The target is an acyl-CoA thioesterase from Pseudonocardiales, or possibly one domain of it. Its site combines an exposed strand edge, a hydrophobic patch and several flanking arginines.

Target sequence: MTAYRTDVGVRWSDMDAFGHVNNACVVTLIEDARTELLFSRAALDARGGGLDQGLLVARLSVHYQRPLCYTSVPARVTLWVATVRAAWFDMDYEVVDGSSGQRVATARTQLVPFDLSAERPRRLTDAERAFLADYRVDSAGGG

Starting binder, a 71-residue minibinder: GPPPILYAEPGVEIDYSEVEFVSEKDGIVLYRAKETFINPDDGEEYVPFYFYYDDPENPNEIYLFYRRVEN

Computed backbone of the complex, before any changes:
Amino acid sequence: MTAYRTDVGVRWSDMDAFGHVNNACVVTLIEDARTELLFSRAALDARGGGLDQGLLVARLSVHYQRPLCYTSVPARVTLWVATVRAAWFDMDYEVVDGSSGQRVATARTQLVPFDLSAERPRRLTDAERAFLADYRVDSAGGG
Amino acid sequence: GPPPILYAEPGVEIDYSEVEFVSEKDGIVLYRAKETFINPDDGEEYVPFYFYYDDPENPNEIYLFYRRVEN
């Protein structure tokens, strides 16, 4: 239904020698935003409580478009659910420099639900699929 | 706090002489390596696990992930 958007702080310790935020730090920004949605928000929703039991990141791709420079203004991360299967789902991400408003990266992750207590991957529940559907954007332009 | 984020490596192969069957549940087949290893980067002991989906609609792809040995 709608994308999730949140602001994530960019730390000066994340800069490389050229004054740009290290590319690996973009992955950390994405993880922080995903954790907010899938663990924090999902824990408050009756349908989403199982997602806080763990996830495997099975695939990650990042397309770096512009450098992200350090600034006290947080980066804006927008994320949404692209594809939902019985045993995994994909999320898409857009990272925007909070100062310039320009897109600095896009990303996609394949996420596998995990049962920490049983130490095994598991399938999504019907409730979890319903929670994820609220954030699904599966427009024809999905790539 | 939130649970740890785990990473998996897709597209690996299993040496079936070096693993033991753990479970087949909900169309997911899981194996555990017979031996652990010490990660030299952090000095901790890890055990590899492998899984794949027993689903003709999905790619026959094997995933590898690791668990830190507790204790």

All structures and binding outcomes here were computed, with no affinity measurements behind them.

At the start, the binder's first strand paired with the target's through backbone hydrogen bonds from Leu6 and Ala8 to target Leu55 and Val57. Binder Leu6, Phe51 and Phe65 covered the patch formed by target Leu56, Phe114 and Pro121. Other binder strands and loops reached target Trp88 and the stretch from Glu119 to Arg123.

Trial 1 made the loop mutation N58D, and predicted binding was stronger. Binder Asn58 had only grazed target Trp88, whereas the aspartate hydrogen-bonded to it and formed a salt bridge with target Arg85. Binder Asp55 and Glu57 also paired with Arg85, so the added charge probably helped settle the whole acidic loop against this arginine. The mutation was kept.

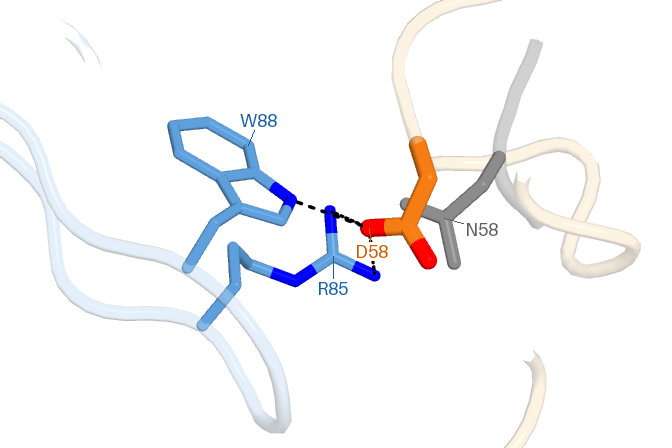
N58D beside target Arg85 and Trp88, with the old side chain gray, the new one orange and target residues blue. Dashes in these pictures mark polar contacts in a single prediction; only those that persist from model to model count as bonds in the text.

Trial 2 introduced Y53F in the binder's fifth strand, and predicted affinity was higher. The tyrosine had packed on target Ala87 and Trp88 and hydrogen-bonded to the Ala87 backbone. Phenylalanine preserved the packing without that bond, which suggests that the ring mattered and the hydroxyl was a poor fit for this largely nonpolar spot. Y53F was carried forward with N58D.

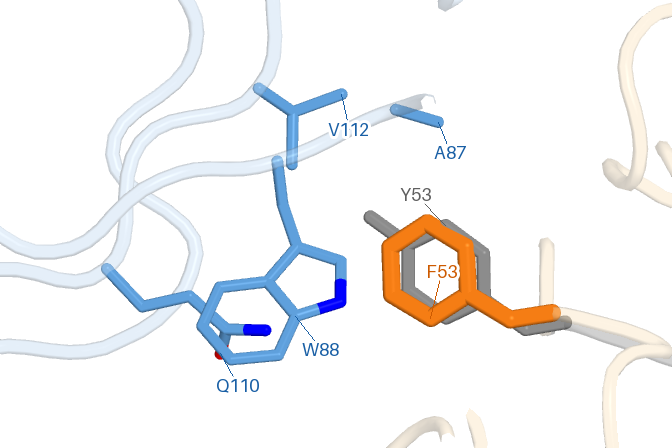
Y53F with target Ala87, Trp88, Gln110 and Val112.

In trial 3, D26G had a negative predicted effect. Binder Asp26, in a loop, had rested against target Arg123, while glycine hardly reached that residue or Ala87. Removing an acid beside an arginine and making the loop more flexible could both have contributed. Asp26 stayed.

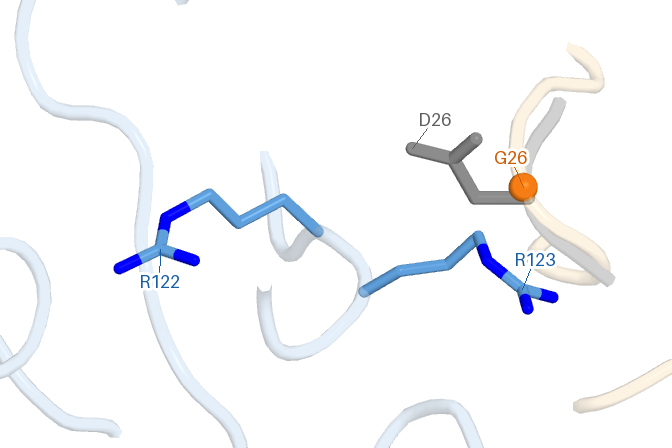
D26G near target Arg122 and Arg123.

L30Q, in trial 4, left the binder far less likely to bind, by the model. Leu30, in the binder's third strand, had packed against target Arg120 and Pro121, but glutamine made only glancing contact there. A polar amide was probably a poor partner for the proline ring and the hydrocarbon part of the arginine. The more distant binder residues Asp55 and Pro59 lost contacts too, and the mutation was dropped.

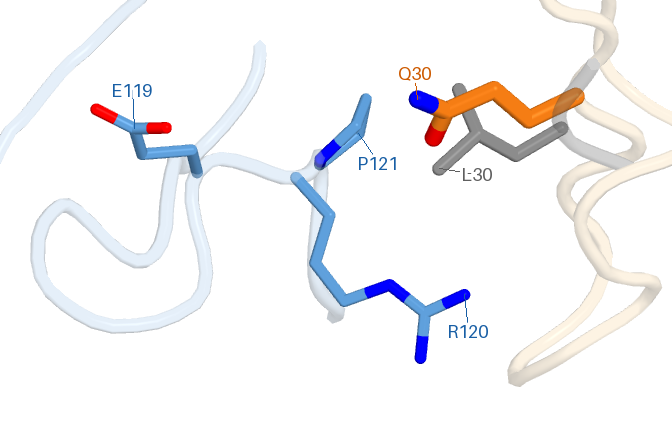
L30Q with target Glu119, Arg120 and Pro121.

Trial 5 combined F53W and R67T, and predicted binding was weaker. Binder Trp53 still lay on target Ala87 and Trp88 and also reached Val112. In the sixth strand, Thr67 merely touched target Glu119, where arginine had formed a salt bridge. The larger ring's extra contact did not make the pair favorable, though the cost could not be assigned to either mutation. Neither was kept.

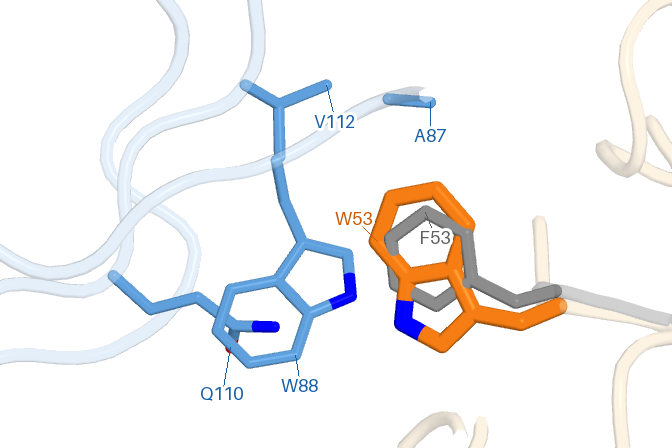
F53W with target Ala87, Trp88, Gln110 and Val112.

Predicted affinity was much lower with P10Y and P59T in trial 6. Tyr10, in the binder's first strand, lay against target Arg59 just as the proline had. Binder Thr59 had no lasting contact, whereas Pro59 had packed on target Trp88. That loss, or the added flexibility from replacing the prolines, may explain the result, and both prolines were retained.

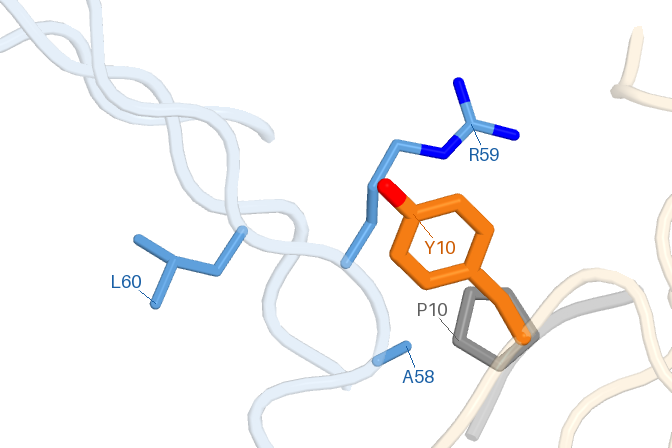
P10Y near target Ala58, Arg59 and Leu60.

Trial 7 tested E57D, and predicted binding was essentially unchanged. The shorter acid in the binder's loop barely reached target Arg85, with which Glu57 had formed a salt bridge. That bridge seemed dispensable, perhaps because binder Asp55 and Asp58 already engaged the arginine. The best design so far kept Glu57.

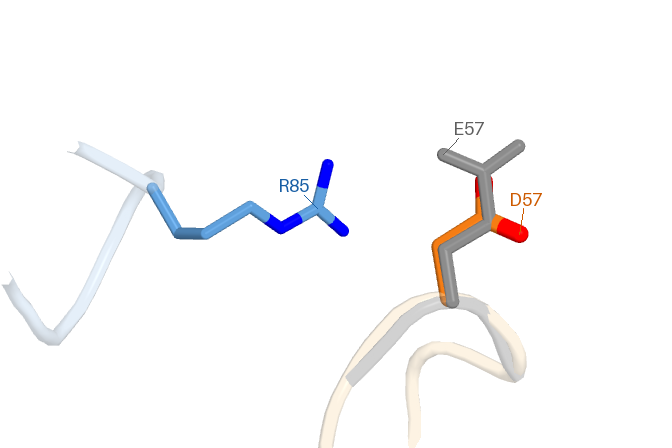
E57D beside target Arg85.

For Y63R, in trial 8, the predicted effect was strongly negative. Tyr63, in the binder's sixth strand, had packed on target Ala58 and Gln110 and hydrogen-bonded to the latter. With arginine, the complex could not be modelled with confidence, so no new contacts could be read. A flexible positive side chain plausibly suited this spot near target Arg59 less well than a flat ring. It was discarded.

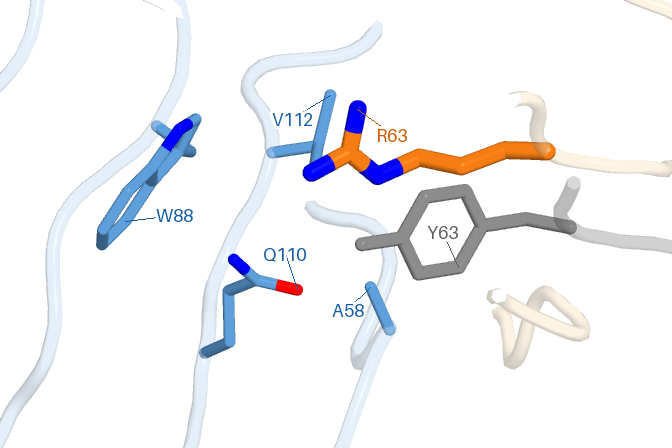
Y63R with target Ala58, Trp88, Gln110 and Val112.

Trial 9 paired S23D with R67I, and the binder was more likely to bind, by the model. In its second strand, Asp23 turned the serine's hydrogen bond to target Arg120 into a salt bridge. Binder Ile67 gave up the bridge to target Glu119 but packed against that residue and Phe114, extending the hydrophobic cover. Binder Asp26 also gained contact with target Arg122 and a hydrogen bond to the Arg123 backbone. Either mutation could have driven the gain, and both joined the best design so far.

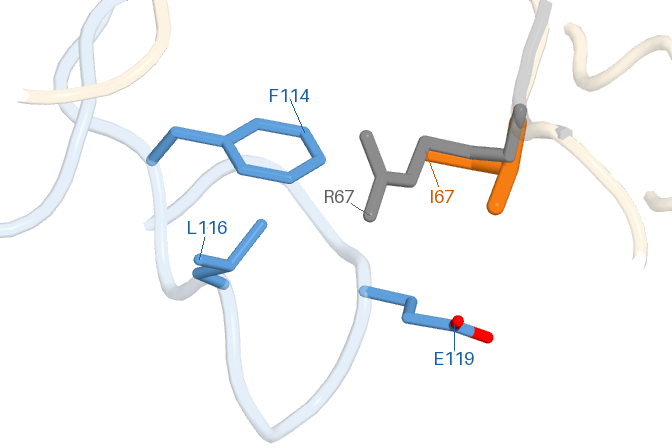
R67I with target Phe114, Leu116 and Glu119.

With P59S in trial 10, predicted affinity was lower. Like threonine before it, serine held no steady contact with the target, and binder Asp58 packed on target Trp88 instead. Proline probably offered both a nonpolar face for the tryptophan and stiffness for the acidic loop, so it stayed.

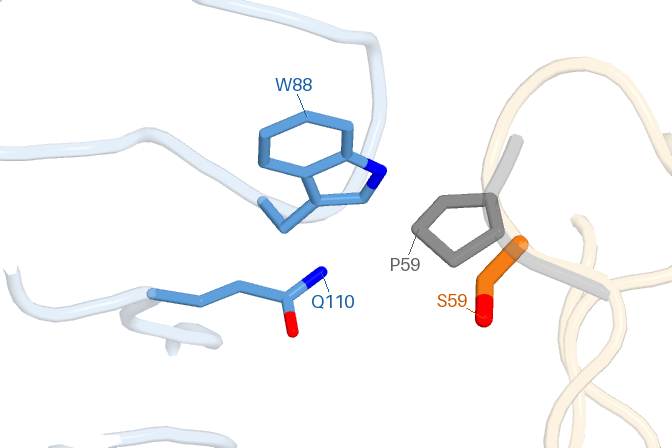
P59S near target Trp88 and Gln110.

Trial 11 made A8S, and predicted binding was far weaker. Binder Ala8 had packed on target Leu56 and shared a backbone hydrogen bond with Val57, but serine lost both and only brushed Ala58. The backbone bond between binder Pro4 and target Leu55 also disappeared. The hydroxyl may have been hard to accommodate where the strands met, disturbing their pairing. The mutation was set aside.

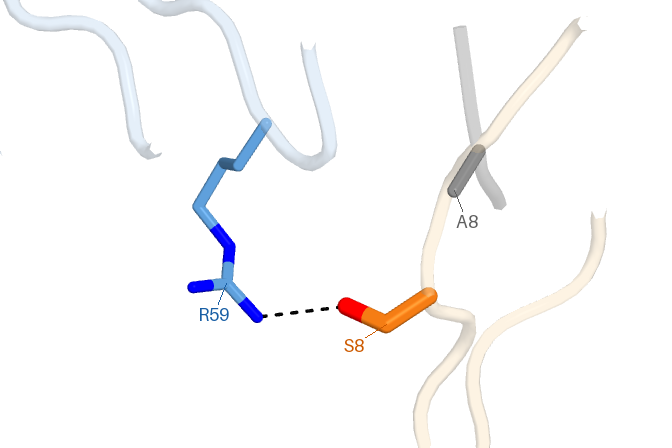
A8S near target Arg59, with the old binder laid onto the new pose.

Y63K and F65W went in together in trial 12, with a large negative predicted effect. Binder Lys63 scarcely touched target Gln110, losing the tyrosine's hydrogen bond and its packing on Ala58. Further along the strand, Trp65 held none of the phenylalanine's contacts with target Leu56, Phe114 and Pro121. The lysine echoed the earlier arginine, and the tryptophan may have been too bulky, but their effects could not be separated. Neither was carried forward.

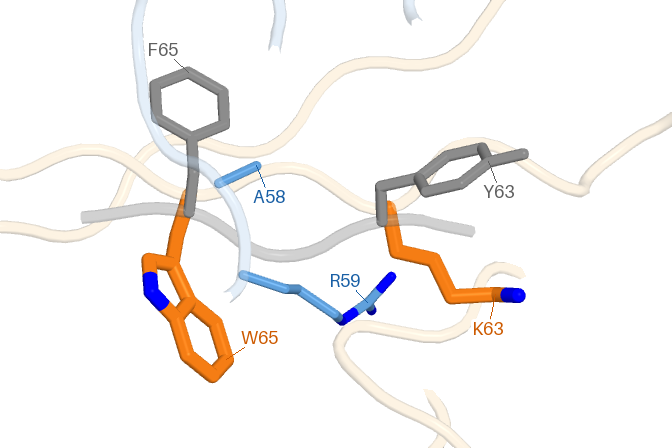
F65W and Y63K near target Ala58 and Arg59, with the old binder laid onto the new pose.

In trial 13, F53L made the design much less likely to bind, by the model. Binder Leu53 still touched target Ala87 but no longer Trp88, and the backbone bond from binder Pro4 to target Leu55 was lost. Hydrophobicity alone was apparently not enough: every aromatic residue tried here had reached the tryptophan. Phe53 remained.

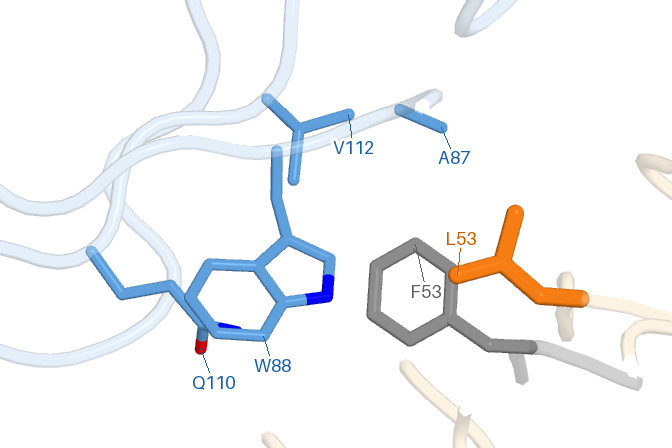
F53L with target Ala87, Trp88, Gln110 and Val112.

Trial 14 tested Y63F, for which predicted binding was weaker. The binder's ring still sat on target Ala58, but the hydrogen bond to Gln110 was gone. Unlike at position 53, the hydroxyl seemed useful here, while the milder penalty than with arginine suggested that the ring helped as well. Tyr63 was retained.

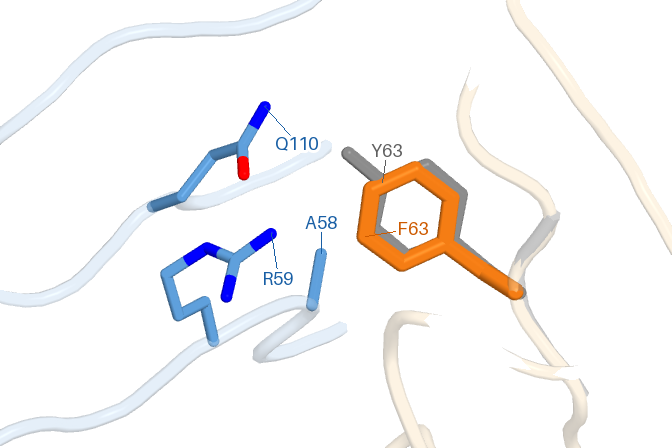
Y63F with target Ala58, Arg59 and Gln110.

Y7H and D58L, in trial 15, gave much lower predicted affinity. Binder His7 kept the tyrosine's packing on target Val57 but not its hydrogen bond to Glu31. Binder Leu58 lay against target Trp88 but could neither hydrogen-bond to it nor pair with Arg85. Both mutations removed polar links, so either may have been costly, and both were dropped.

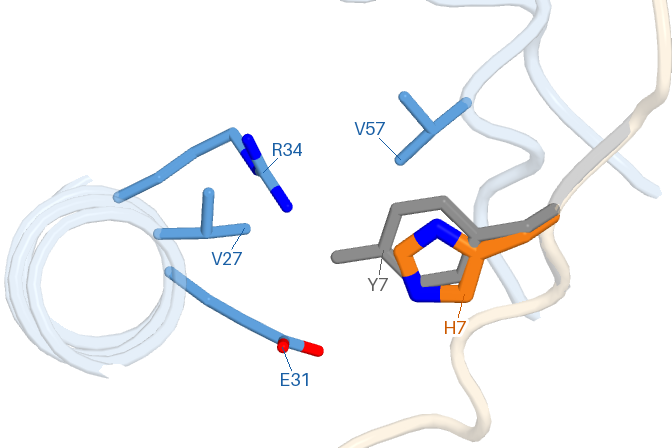
Y7H with target Val27, Glu31, Arg34 and Val57.

Trial 16 brought together D26I and F65L, and the predicted effect was sharply negative. Binder Ile26 still touched target Arg123 but lost the hydrogen bond to its backbone and the contact with Arg122. Binder Leu65 covered target Leu56 and Phe114 but fell short of Pro121. The result fitted the earlier trials at both positions without isolating either, and the pair was not kept.

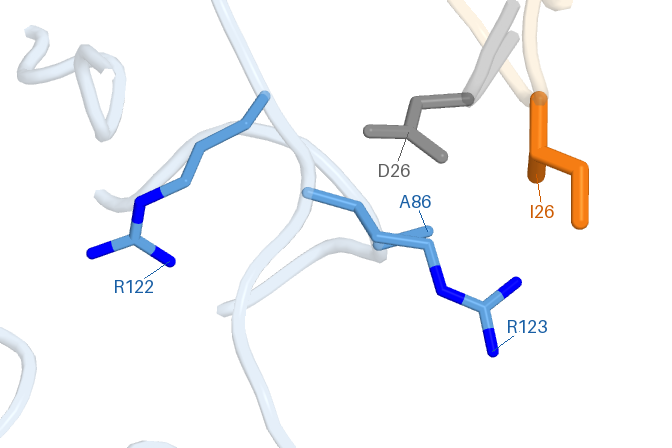
D26I near target Ala86, Arg122 and Arg123.

A8G, in trial 17, left predicted affinity about the same. Binder Gly8 lost the packing on target Leu56 but, unlike serine, preserved the backbone hydrogen bond to Val57. Strand pairing therefore seemed to matter more here than the methyl group. Ala8 stayed.

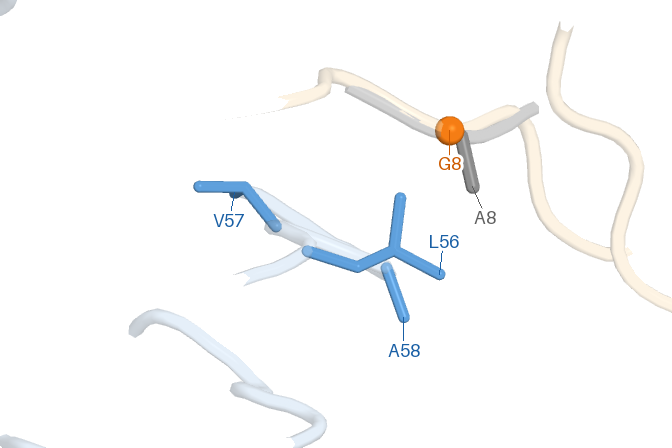
A8G with target Leu56, Val57 and Ala58.

The best design overall came from trial 9 and carried S23D, Y53F, N58D and R67I. Its predicted binding was far stronger than that of the starting binder, and its interface was modelled with confidence.

Final sequence: GPPPILYAEPGVEIDYSEVEFVDEKDGIVLYRAKETFINPDDGEEYVPFYFYFDDPEDPNEIYLFYIRVEN

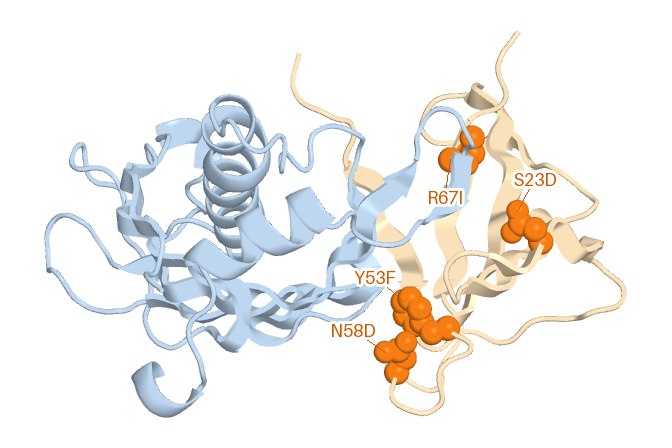
The final complex, with the target pale blue, the binder pale orange and side chains that differ from the start as orange spheres.

Against this target, the predictions favored a binder strand paired with target Leu55 and Val57, with alanine or glycine at binder position 8. They favored nonpolar cover over target Leu56, Phe114 and Pro121, supplied by binder Leu6, Leu30, Phe51 and Phe65, along with Phe53 and Pro59 against target Trp88. Tyrosine suited binder position 63, where it could both pack and hydrogen-bond to target Gln110. Acids were preferred beside the target's arginines, with binder Asp58 at Arg85 and Asp26 at Arg122 and Arg123. Binder Asp23 at target Arg120 and Ile67 at Phe114 were supported only as a pair.

The predictions argued against serine at binder positions 8 and 59, glycine at 26, glutamine at 30, leucine at 53, and arginine or phenylalanine at 63. Resizing binder Phe65 or replacing Tyr7 also looked risky, although those mutations were only tried alongside others.